# Side-chain replacements in an antibody Fv against a plasmid stabilization protein

Target, a plasmid stabilization protein from Alphaproteobacteria: MPRILRRPLFVEDLYATWTFIASDNESAANHLLSELEDRYRMLAELPQLGTRRFNRYPSLRLFPFRRYLIIYQPLDTGDGIELIRLLHAARDYRRFFDD

Starting Fv, with heavy (HC) and light (LC) chains each numbered sequentially: VH: QVQLVQSGAEVKKPGSSVKVSCKASGYTFDDYNISWVRQAPGQGLEYLGIIFPIYDFANYNEKFKGRVTITADKSTSTAYMELSSLRSEDTAVYYCARIIVYDDSSGLGTAVWGQGTMVTVSS VL: DVVMTQSPLSLPVTLGQPASISCRSSQSVEELQGIKMLYWFQQRPGQSPRRLIYEVSNRDSGVPDRFSGSGSGTDFTLKISRVEAEDVGVYYCMQLDKTPHTFGQGTKLEIK

Predicted structure:
């Protein structure tokens, strides 16, 4: 019932992540995608679970998942989330939201 | 505007190598993938591989295993494709392209192809 | 490798008439979490290819609405409701669901 919207760059991030892992182990890549989907279904039901870390974008939230960060925001309607980026945790994720 | 500009045409002898550059502009280089595709004269499109600058990682068409190397230089926003042990069958136009994008009408999600680089392999 | 088979390979069409191009994959194009990685490209004579349709049915900006895509599983279709002179060229389907990415053979559209 909760809505899950995906921004274009989230789809690109997802594809890159799957391809990178699948080059070594396709089964592991598919398993990661399955676990990832479980996580953002949980976030869609409990949109406030992620941590707010963006002063310029107060609706954005971070949620850790393995070596990745799920960047999302709750929908204004309160019935789900919008997935923004999937970034490797070692990267400086703030630069992707600066002009 | 999103733009991919490739290096110029090359004439090569069999057994040598060629390295084609693809300079990206108008977007954040790390955010988007670049595919390499070739087209022999009068023939269809053939995938060579894709580079993911975010991971400094390339995935290759197995047909070209051992002969193709795809790299990226983030500091110059430039991707490279090198094909070694050239044969006459490698005569083709080589394209770089940003094709795995969702077009949101902002201009940043636009699919873009380079102008193509003709590589001619002849003795 | 996923083999993409287009039909017809040659498509002569009377100006103003509809055209339909079929693309069949050797394996189901699986959804990447609800996203079907099946694209259509147009290559006009002497030009680089241009993406027309992404994710089965979404038109790129600037692509006329006479172009539409549809399909699922192994069967996909590109339709042109009324062919215009500028539509002459070769059309390719491409799957990006599995590596290596693969193209169909191309369909050459001509005005007869």

All structures and effects on binding were computed predictions, and none was measured experimentally.

## CDR-L3 and the heavy-chain loops

In round 1, leucine in place of LC Thr99 ranked better than the start. The threonine had only grazed target Thr19, whereas the leucine packed against Trp18, Thr19 and Ala22 of the target, and HC Asn59 gained a hydrogen bond to target Ser23. The longer nonpolar side chain probably covered this helical patch more fully. This variant became the working design.

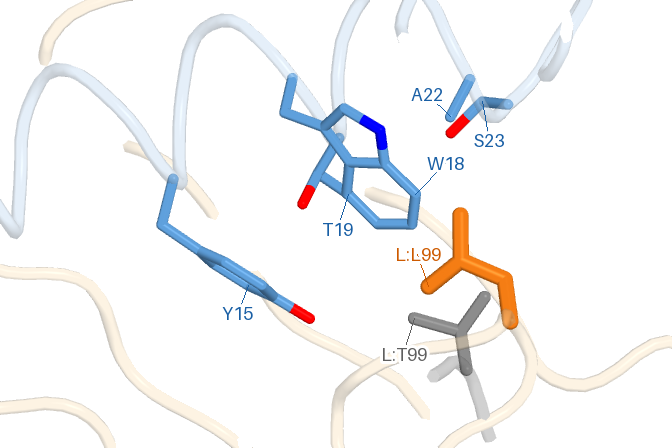
Leucine in place of LC Thr99 beside target Trp18, Thr19 and Ala22, with the old side chain gray, the new one orange and target residues blue. These views use one predicted model apiece and draw its polar contacts as dashes; the text goes by what most predictions agree on, which may be fewer bonds.

Round 2 put lysine in place of HC Val101 and ranked far worse. The valine's backbone had been hydrogen-bonded to target Glu12. The variant could not be placed reliably on the target, leaving no new contacts to explain the drop, and valine was retained.

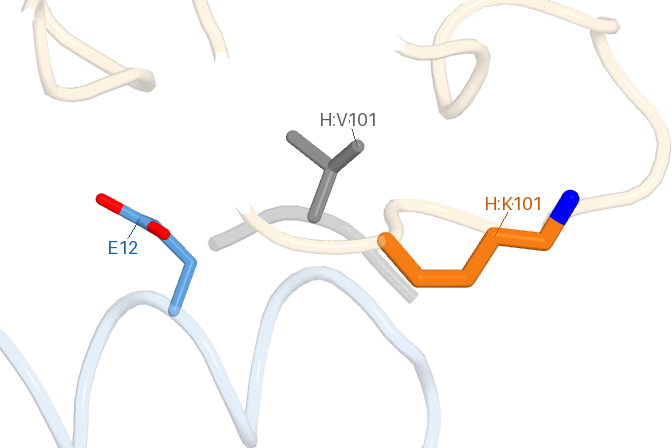
Lysine in place of HC Val101, shown with target Glu12.

With valine in place of HC Phe52, round 3 ranked far better and was carried forward. The ring had lain against target Tyr15, Ala16 and Thr19, of which valine reached only Ala16, and LC Leu99 also lost its contact with target Thr19. Improvement despite reduced contact suggested that the aromatic ring had been too bulky to sit comfortably against this helix.

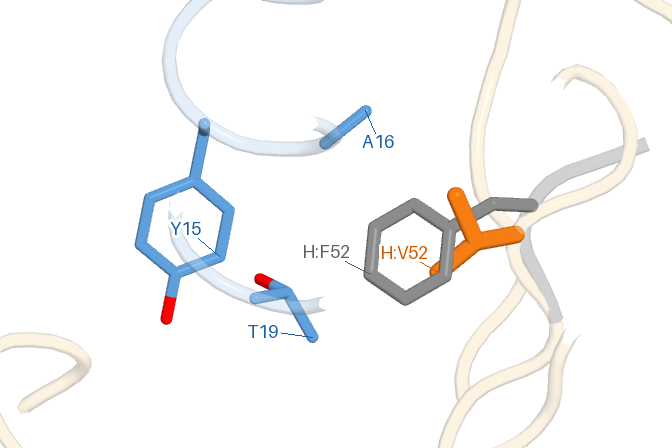
Valine in place of HC Phe52, near target Tyr15, Ala16 and Thr19.

## The light-chain loops and HC positions 52 and 102

Round 4 combined asparagine in place of LC Gln33 with valine in place of LC His101, and the pair ranked worse. Asparagine preserved the hydrogen bonds to target Arg6, Tyr40 and the Leu33 backbone, but no longer packed against that leucine. The histidine had both rested on target Tyr15 and hydrogen-bonded to it, while valine scarcely reached it. Loss of this polar contact was a plausible cause, although the replacements were not separated. Neither was kept.

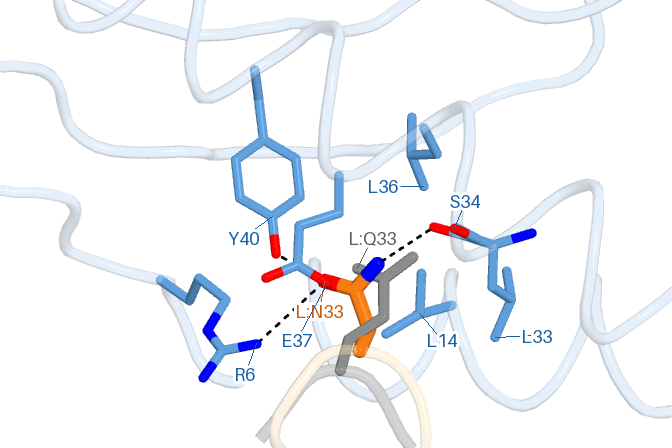
Asparagine in place of LC Gln33, among target Arg6, Leu14, Leu33 and Tyr40.

Leucine in place of HC Val52, together with arginine in place of HC Tyr102, ranked better in round 5, and both entered the working design. Leucine exchanged the contact with target Ala16 for Thr19 and Phe20. Arginine kept the tyrosine's contact with target Val11 but gave up Pro8. Elsewhere, LC Leu99 regained target Thr19, and HC Ile54 lost target Phe96. This round alone could not show which replacement helped.

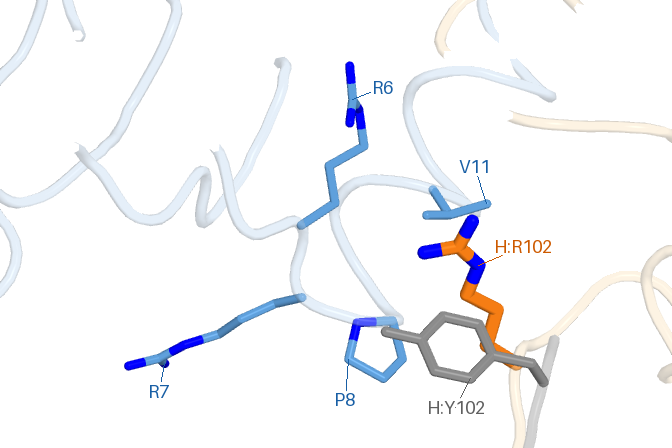
Arginine in place of HC Tyr102, near target Arg6, Arg7, Pro8 and Val11.

Round 6, with tyrosine in place of HC Leu52, ranked far worse, so leucine stayed. Tyrosine met target Ala16 and Thr19 and hydrogen-bonded to the latter, but the contact with target Phe20 disappeared, as did that between LC Lys98 and target Glu26. As with phenylalanine, an aromatic ring seemed to fit poorly here, even with an added hydrogen bond.

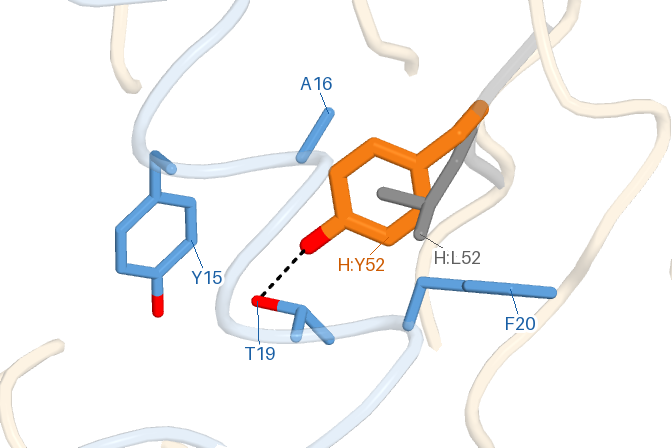
Tyrosine in place of HC Leu52, beside target Ala16, Thr19 and Phe20.

In round 7, glutamine in place of LC Ile35 and lysine in place of LC Leu99 together ranked far worse and were discarded. The isoleucine had covered target Val11, and the leucine target Trp18, Thr19 and Ala22. Polar side chains may have suited these largely nonpolar patches poorly, but no dependable model of the complex emerged, and neither replacement could be singled out.

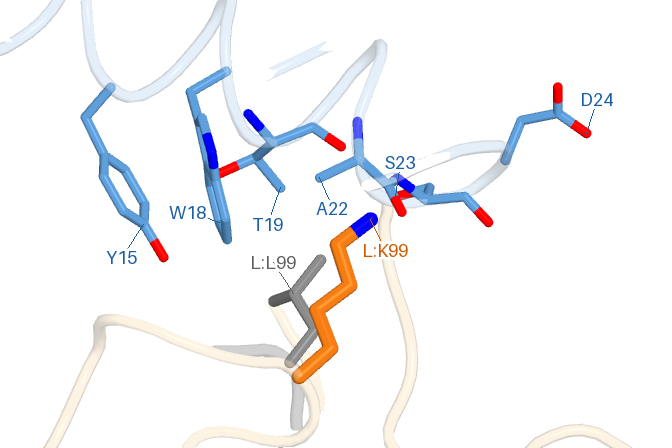
Lysine in place of LC Leu99, laid onto the earlier design's pose near target Trp18, Thr19 and Ala22.

Isoleucine in place of LC Leu99 ranked worse in round 8. It held on to target Trp18 but lost Thr19 and Ala22. Hydrophobicity alone therefore appeared insufficient: isoleucine, like the original threonine, branches next to the backbone and probably spanned the patch less well. Leucine was retained.

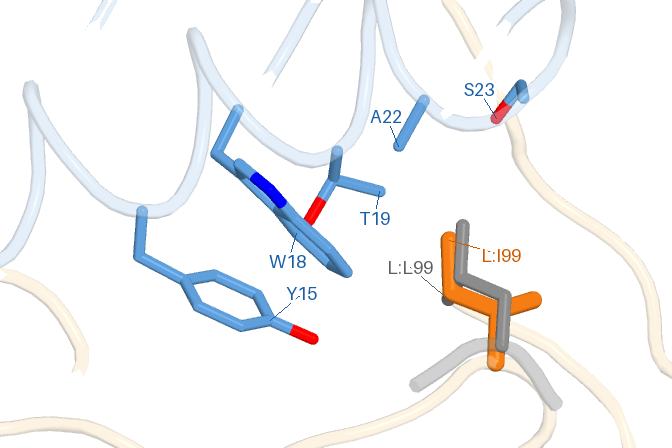
Isoleucine in place of LC Leu99, with target Trp18, Thr19 and Ala22.

Round 9 put histidine in place of LC Gln33 and left the ranking essentially unchanged. In the working design at this stage, glutamine touched target Leu14 and hydrogen-bonded to the backbone of target Leu33. Histidine lay against target Leu14, Leu33 and Glu37 and bonded instead to target Tyr40. The exchange seemed roughly even, and glutamine stayed.

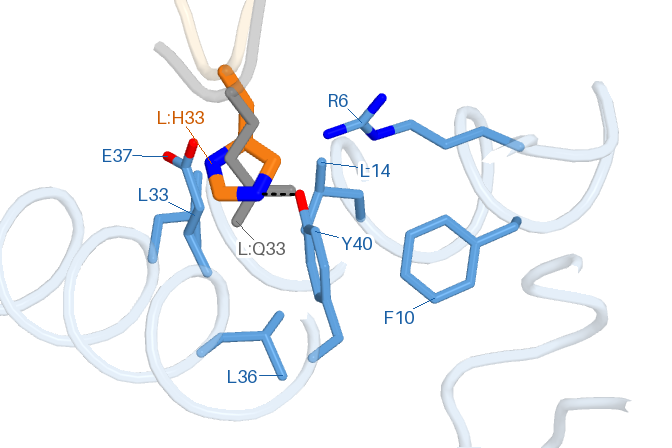
Histidine in place of LC Gln33, among target Leu14, Leu33, Glu37 and Tyr40.

## Around target Tyr15 and the interface edges

Round 10 paired tryptophan in place of HC Ile100 with tyrosine in place of LC Met37; it ranked far worse and was set aside. Tryptophan met target Tyr15, whereas isoleucine had met target Glu12, and the new tyrosine kept methionine's contact with that same Tyr15. The backbone hydrogen bond from HC Val101 to target Glu12 was lost, along with packing of HC Asp31 on target Leu9 and HC Tyr55 on target His88. Crowding by the added rings may have shifted the wider interface.

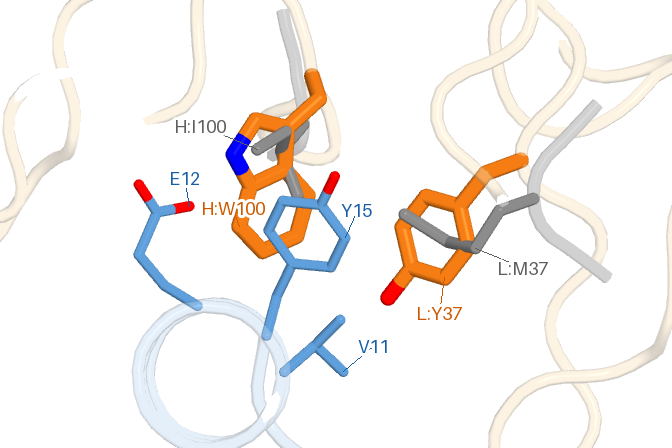
Tryptophan in place of HC Ile100 and tyrosine in place of LC Met37, near target Val11, Glu12 and Tyr15.

With isoleucine in place of LC Lys98, round 11 ranked worse. Lysine had lain against target Glu26, while isoleucine only brushed that residue and target Trp18. A long, positively charged side chain probably suited the acidic neighbor better, although no salt bridge was modelled. Lysine was kept.

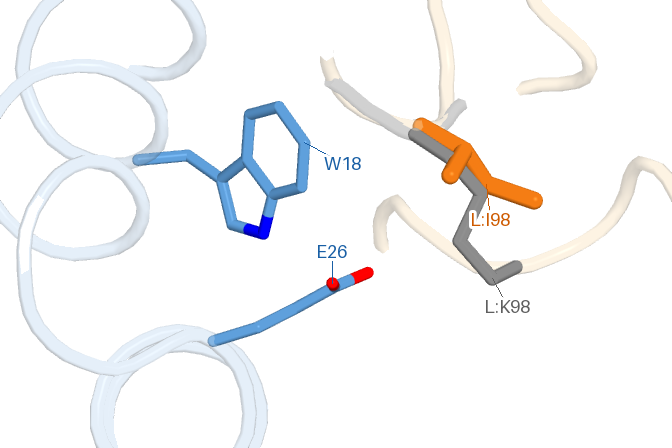
Isoleucine in place of LC Lys98, shown with target Trp18 and Glu26.

In round 12, valine in place of HC Leu52 ranked about level with the working design, which kept its leucine. Valine contacted target Ala16 and Thr19 instead of Thr19 and Phe20, while HC Ile54 gained packing against target Arg91 and LC Leu99 against target Ser23. Because the two aliphatic residues were nearly interchangeable, the gain in round 5 probably came mainly from HC Arg102, though its contacts did not reveal why.

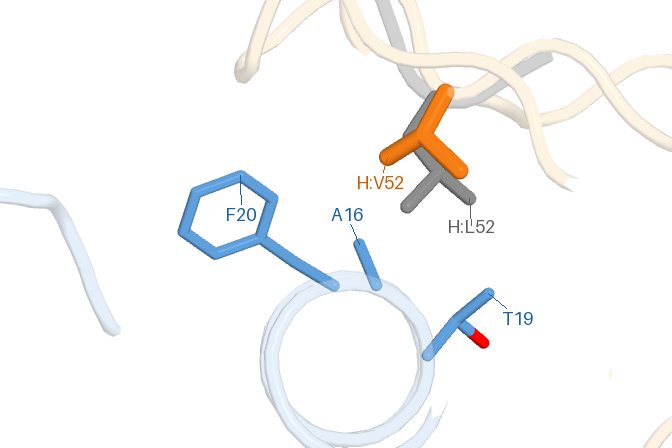
Valine in place of HC Leu52, beside target Ala16, Thr19 and Phe20.

Tyrosine in place of HC Ile54 made little difference to the ranking in round 13. The backbone hydrogen bond to target Arg91 persisted, and the ring added packing against target Leu87, His88 and Arg91, plus a hydrogen bond to that histidine's backbone. These extra contacts brought no clear predicted benefit, and isoleucine remained.

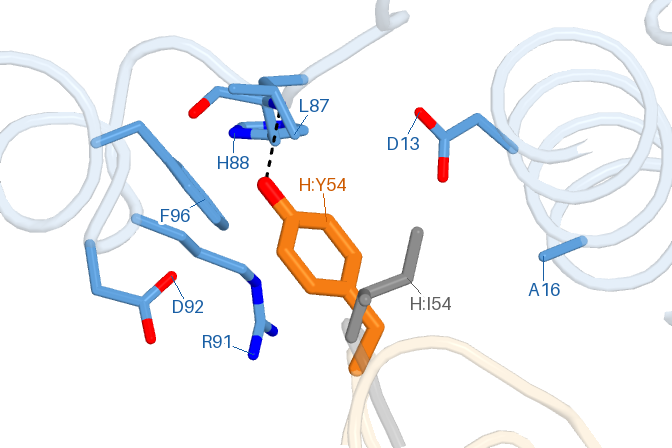
Tyrosine in place of HC Ile54, near target Leu87, His88 and Arg91.

Round 14 introduced alanine in place of HC Asn33 and arginine in place of LC Gln33, and ranked about the same. The asparagine had only skimmed target Tyr15 and Ala16, whereas alanine's backbone hydrogen-bonded to target Glu12. Arginine traded glutamine's contacts for packing along target Leu33, Ser34 and Glu37, with a hydrogen bond to the serine and a salt bridge to the glutamate. Elsewhere, target Arg91 gained packing from HC Ile54 and was no longer close to the like-charged HC Lys74, but HC Asp30 lost its salt bridge to target Arg95 and HC Tyr55 its contact with target His88. Gains and losses may have cancelled, and neither replacement was adopted.

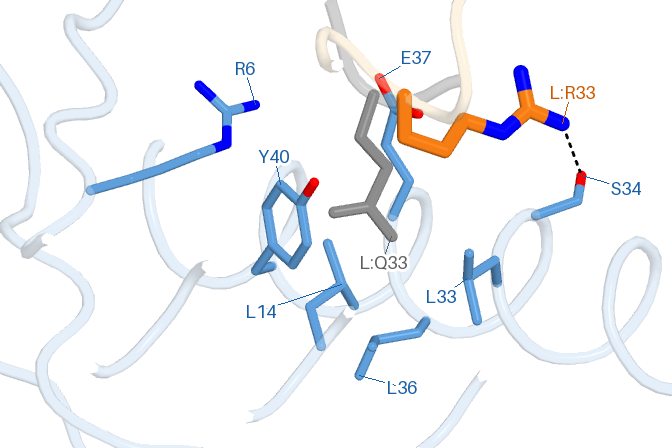
Arginine in place of LC Gln33, among target Leu14, Leu33, Ser34 and Glu37.

Asparagine in place of LC Leu96 ranked far worse in round 15 and was dropped. It packed against target Tyr15, which leucine had hardly reached, but HC Val101 again lost its backbone hydrogen bond to target Glu12. The leucine may have mattered indirectly, by supporting the arrangement of neighboring loops.

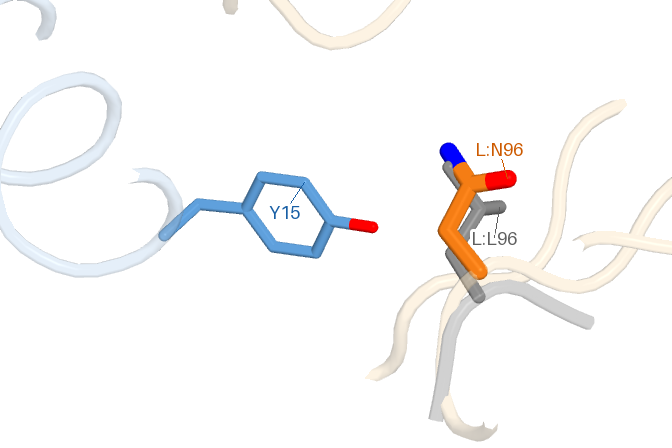
Asparagine in place of LC Leu96, beside target Tyr15.

## HC positions 55 and 102

Round 16 put histidine in place of both HC Tyr55 and HC Arg102, a combination that ranked far worse. The tyrosine had nestled among target Ala16, Thr17, Phe20, Tyr68 and His88, hydrogen-bonding to the threonine. The smaller ring lost that bond and no longer reached target Tyr68 or His88. HC His102 kept target Val11 and added Pro8. HC Ile54 gained target Phe96 and LC Gln33 bonded to target Tyr40, but the bond between HC Val101 and target Glu12 was lost. Reduced reach at HC position 55 plausibly contributed, though the replacements were not tested singly. Neither was retained.

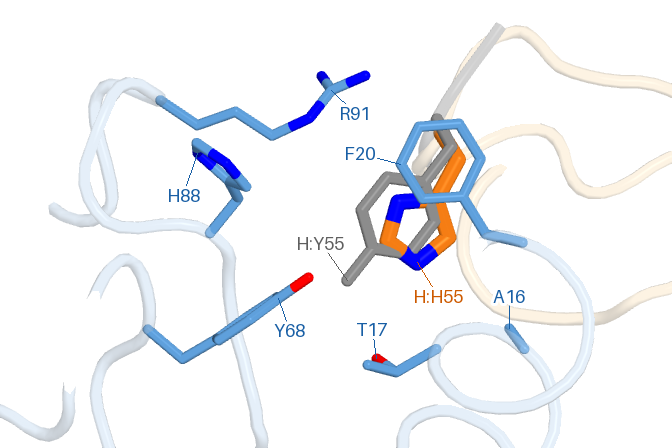
Histidine in place of HC Tyr55, among target Thr17, Phe20, Tyr68 and His88.

In round 17, leucine in place of HC Tyr55 ranked far worse, and tyrosine stayed. The variant's position on the target was too uncertain for contacts to be assigned. Leucine offered neither the broad ring nor the hydroxyl, so it presumably could not reproduce the tyrosine's packing or its hydrogen bond to target Thr17.

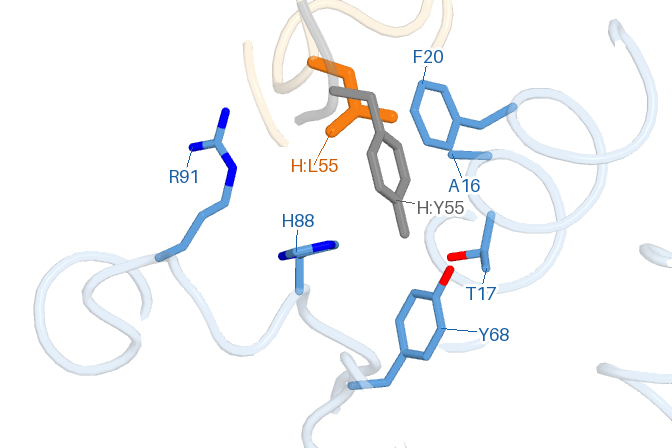
Leucine in place of HC Tyr55, laid onto the earlier design's pose near target Thr17, Phe20, Tyr68 and His88.

## The interface as a whole

The best design overall was that of round 5, with leucine in place of HC Phe52, arginine in place of HC Tyr102 and leucine in place of LC Thr99. It ranked far better than the start, and its interface was predicted with confidence.

Final Fv: VH: QVQLVQSGAEVKKPGSSVKVSCKASGYTFDDYNISWVRQAPGQGLEYLGIILPIYDFANYNEKFKGRVTITADKSTSTAYMELSSLRSEDTAVYYCARIIVRDDSSGLGTAVWGQGTMVTVSS VL: DVVMTQSPLSLPVTLGQPASISCRSSQSVEELQGIKMLYWFQQRPGQSPRRLIYEVSNRDSGVPDRFSGSGSGTDFTLKISRVEAEDVGVYYCMQLDKLPHTFGQGTKLEIK

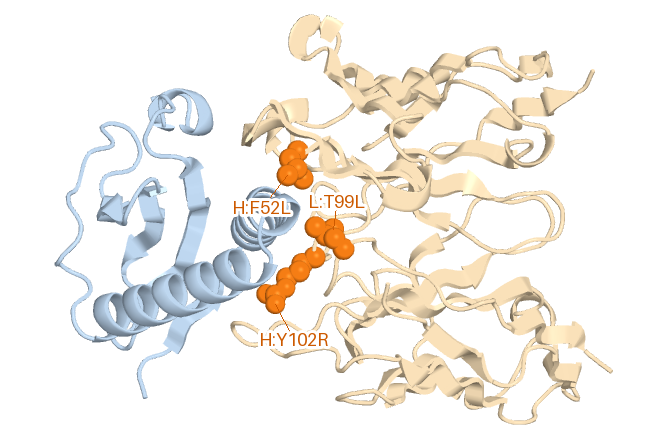
The final complex, with the target pale blue, the binder pale orange and side chains that differ from the start as orange spheres.

Along the target's helical face, the predictions favored tyrosine at HC 55, leucine or valine at HC 52, and leucine at LC 99. They also favored valine at HC 101, leucine at LC 96, lysine at LC 98 and probably arginine at HC 102. Paired replacements gave weaker support for a hydrogen-bonding histidine at LC 101 and for nonpolar, nonaromatic residues at HC 100, LC 35 and LC 37. HC Asp30 and HC Asp31 formed salt bridges with target Arg95 and Arg85, respectively, but were never varied. HC 54 and LC 33 tolerated larger side chains without benefit.

The predictions disfavored aromatic rings at HC 52, smaller residues at HC 55, branching near the backbone at LC 99 and added bulk around target Tyr15. Every variant seen to lose the backbone hydrogen bond from HC Val101 to target Glu12 ranked far worse. Overall, they favored side chains that fitted the surface and preserved this bond over those that simply added contacts.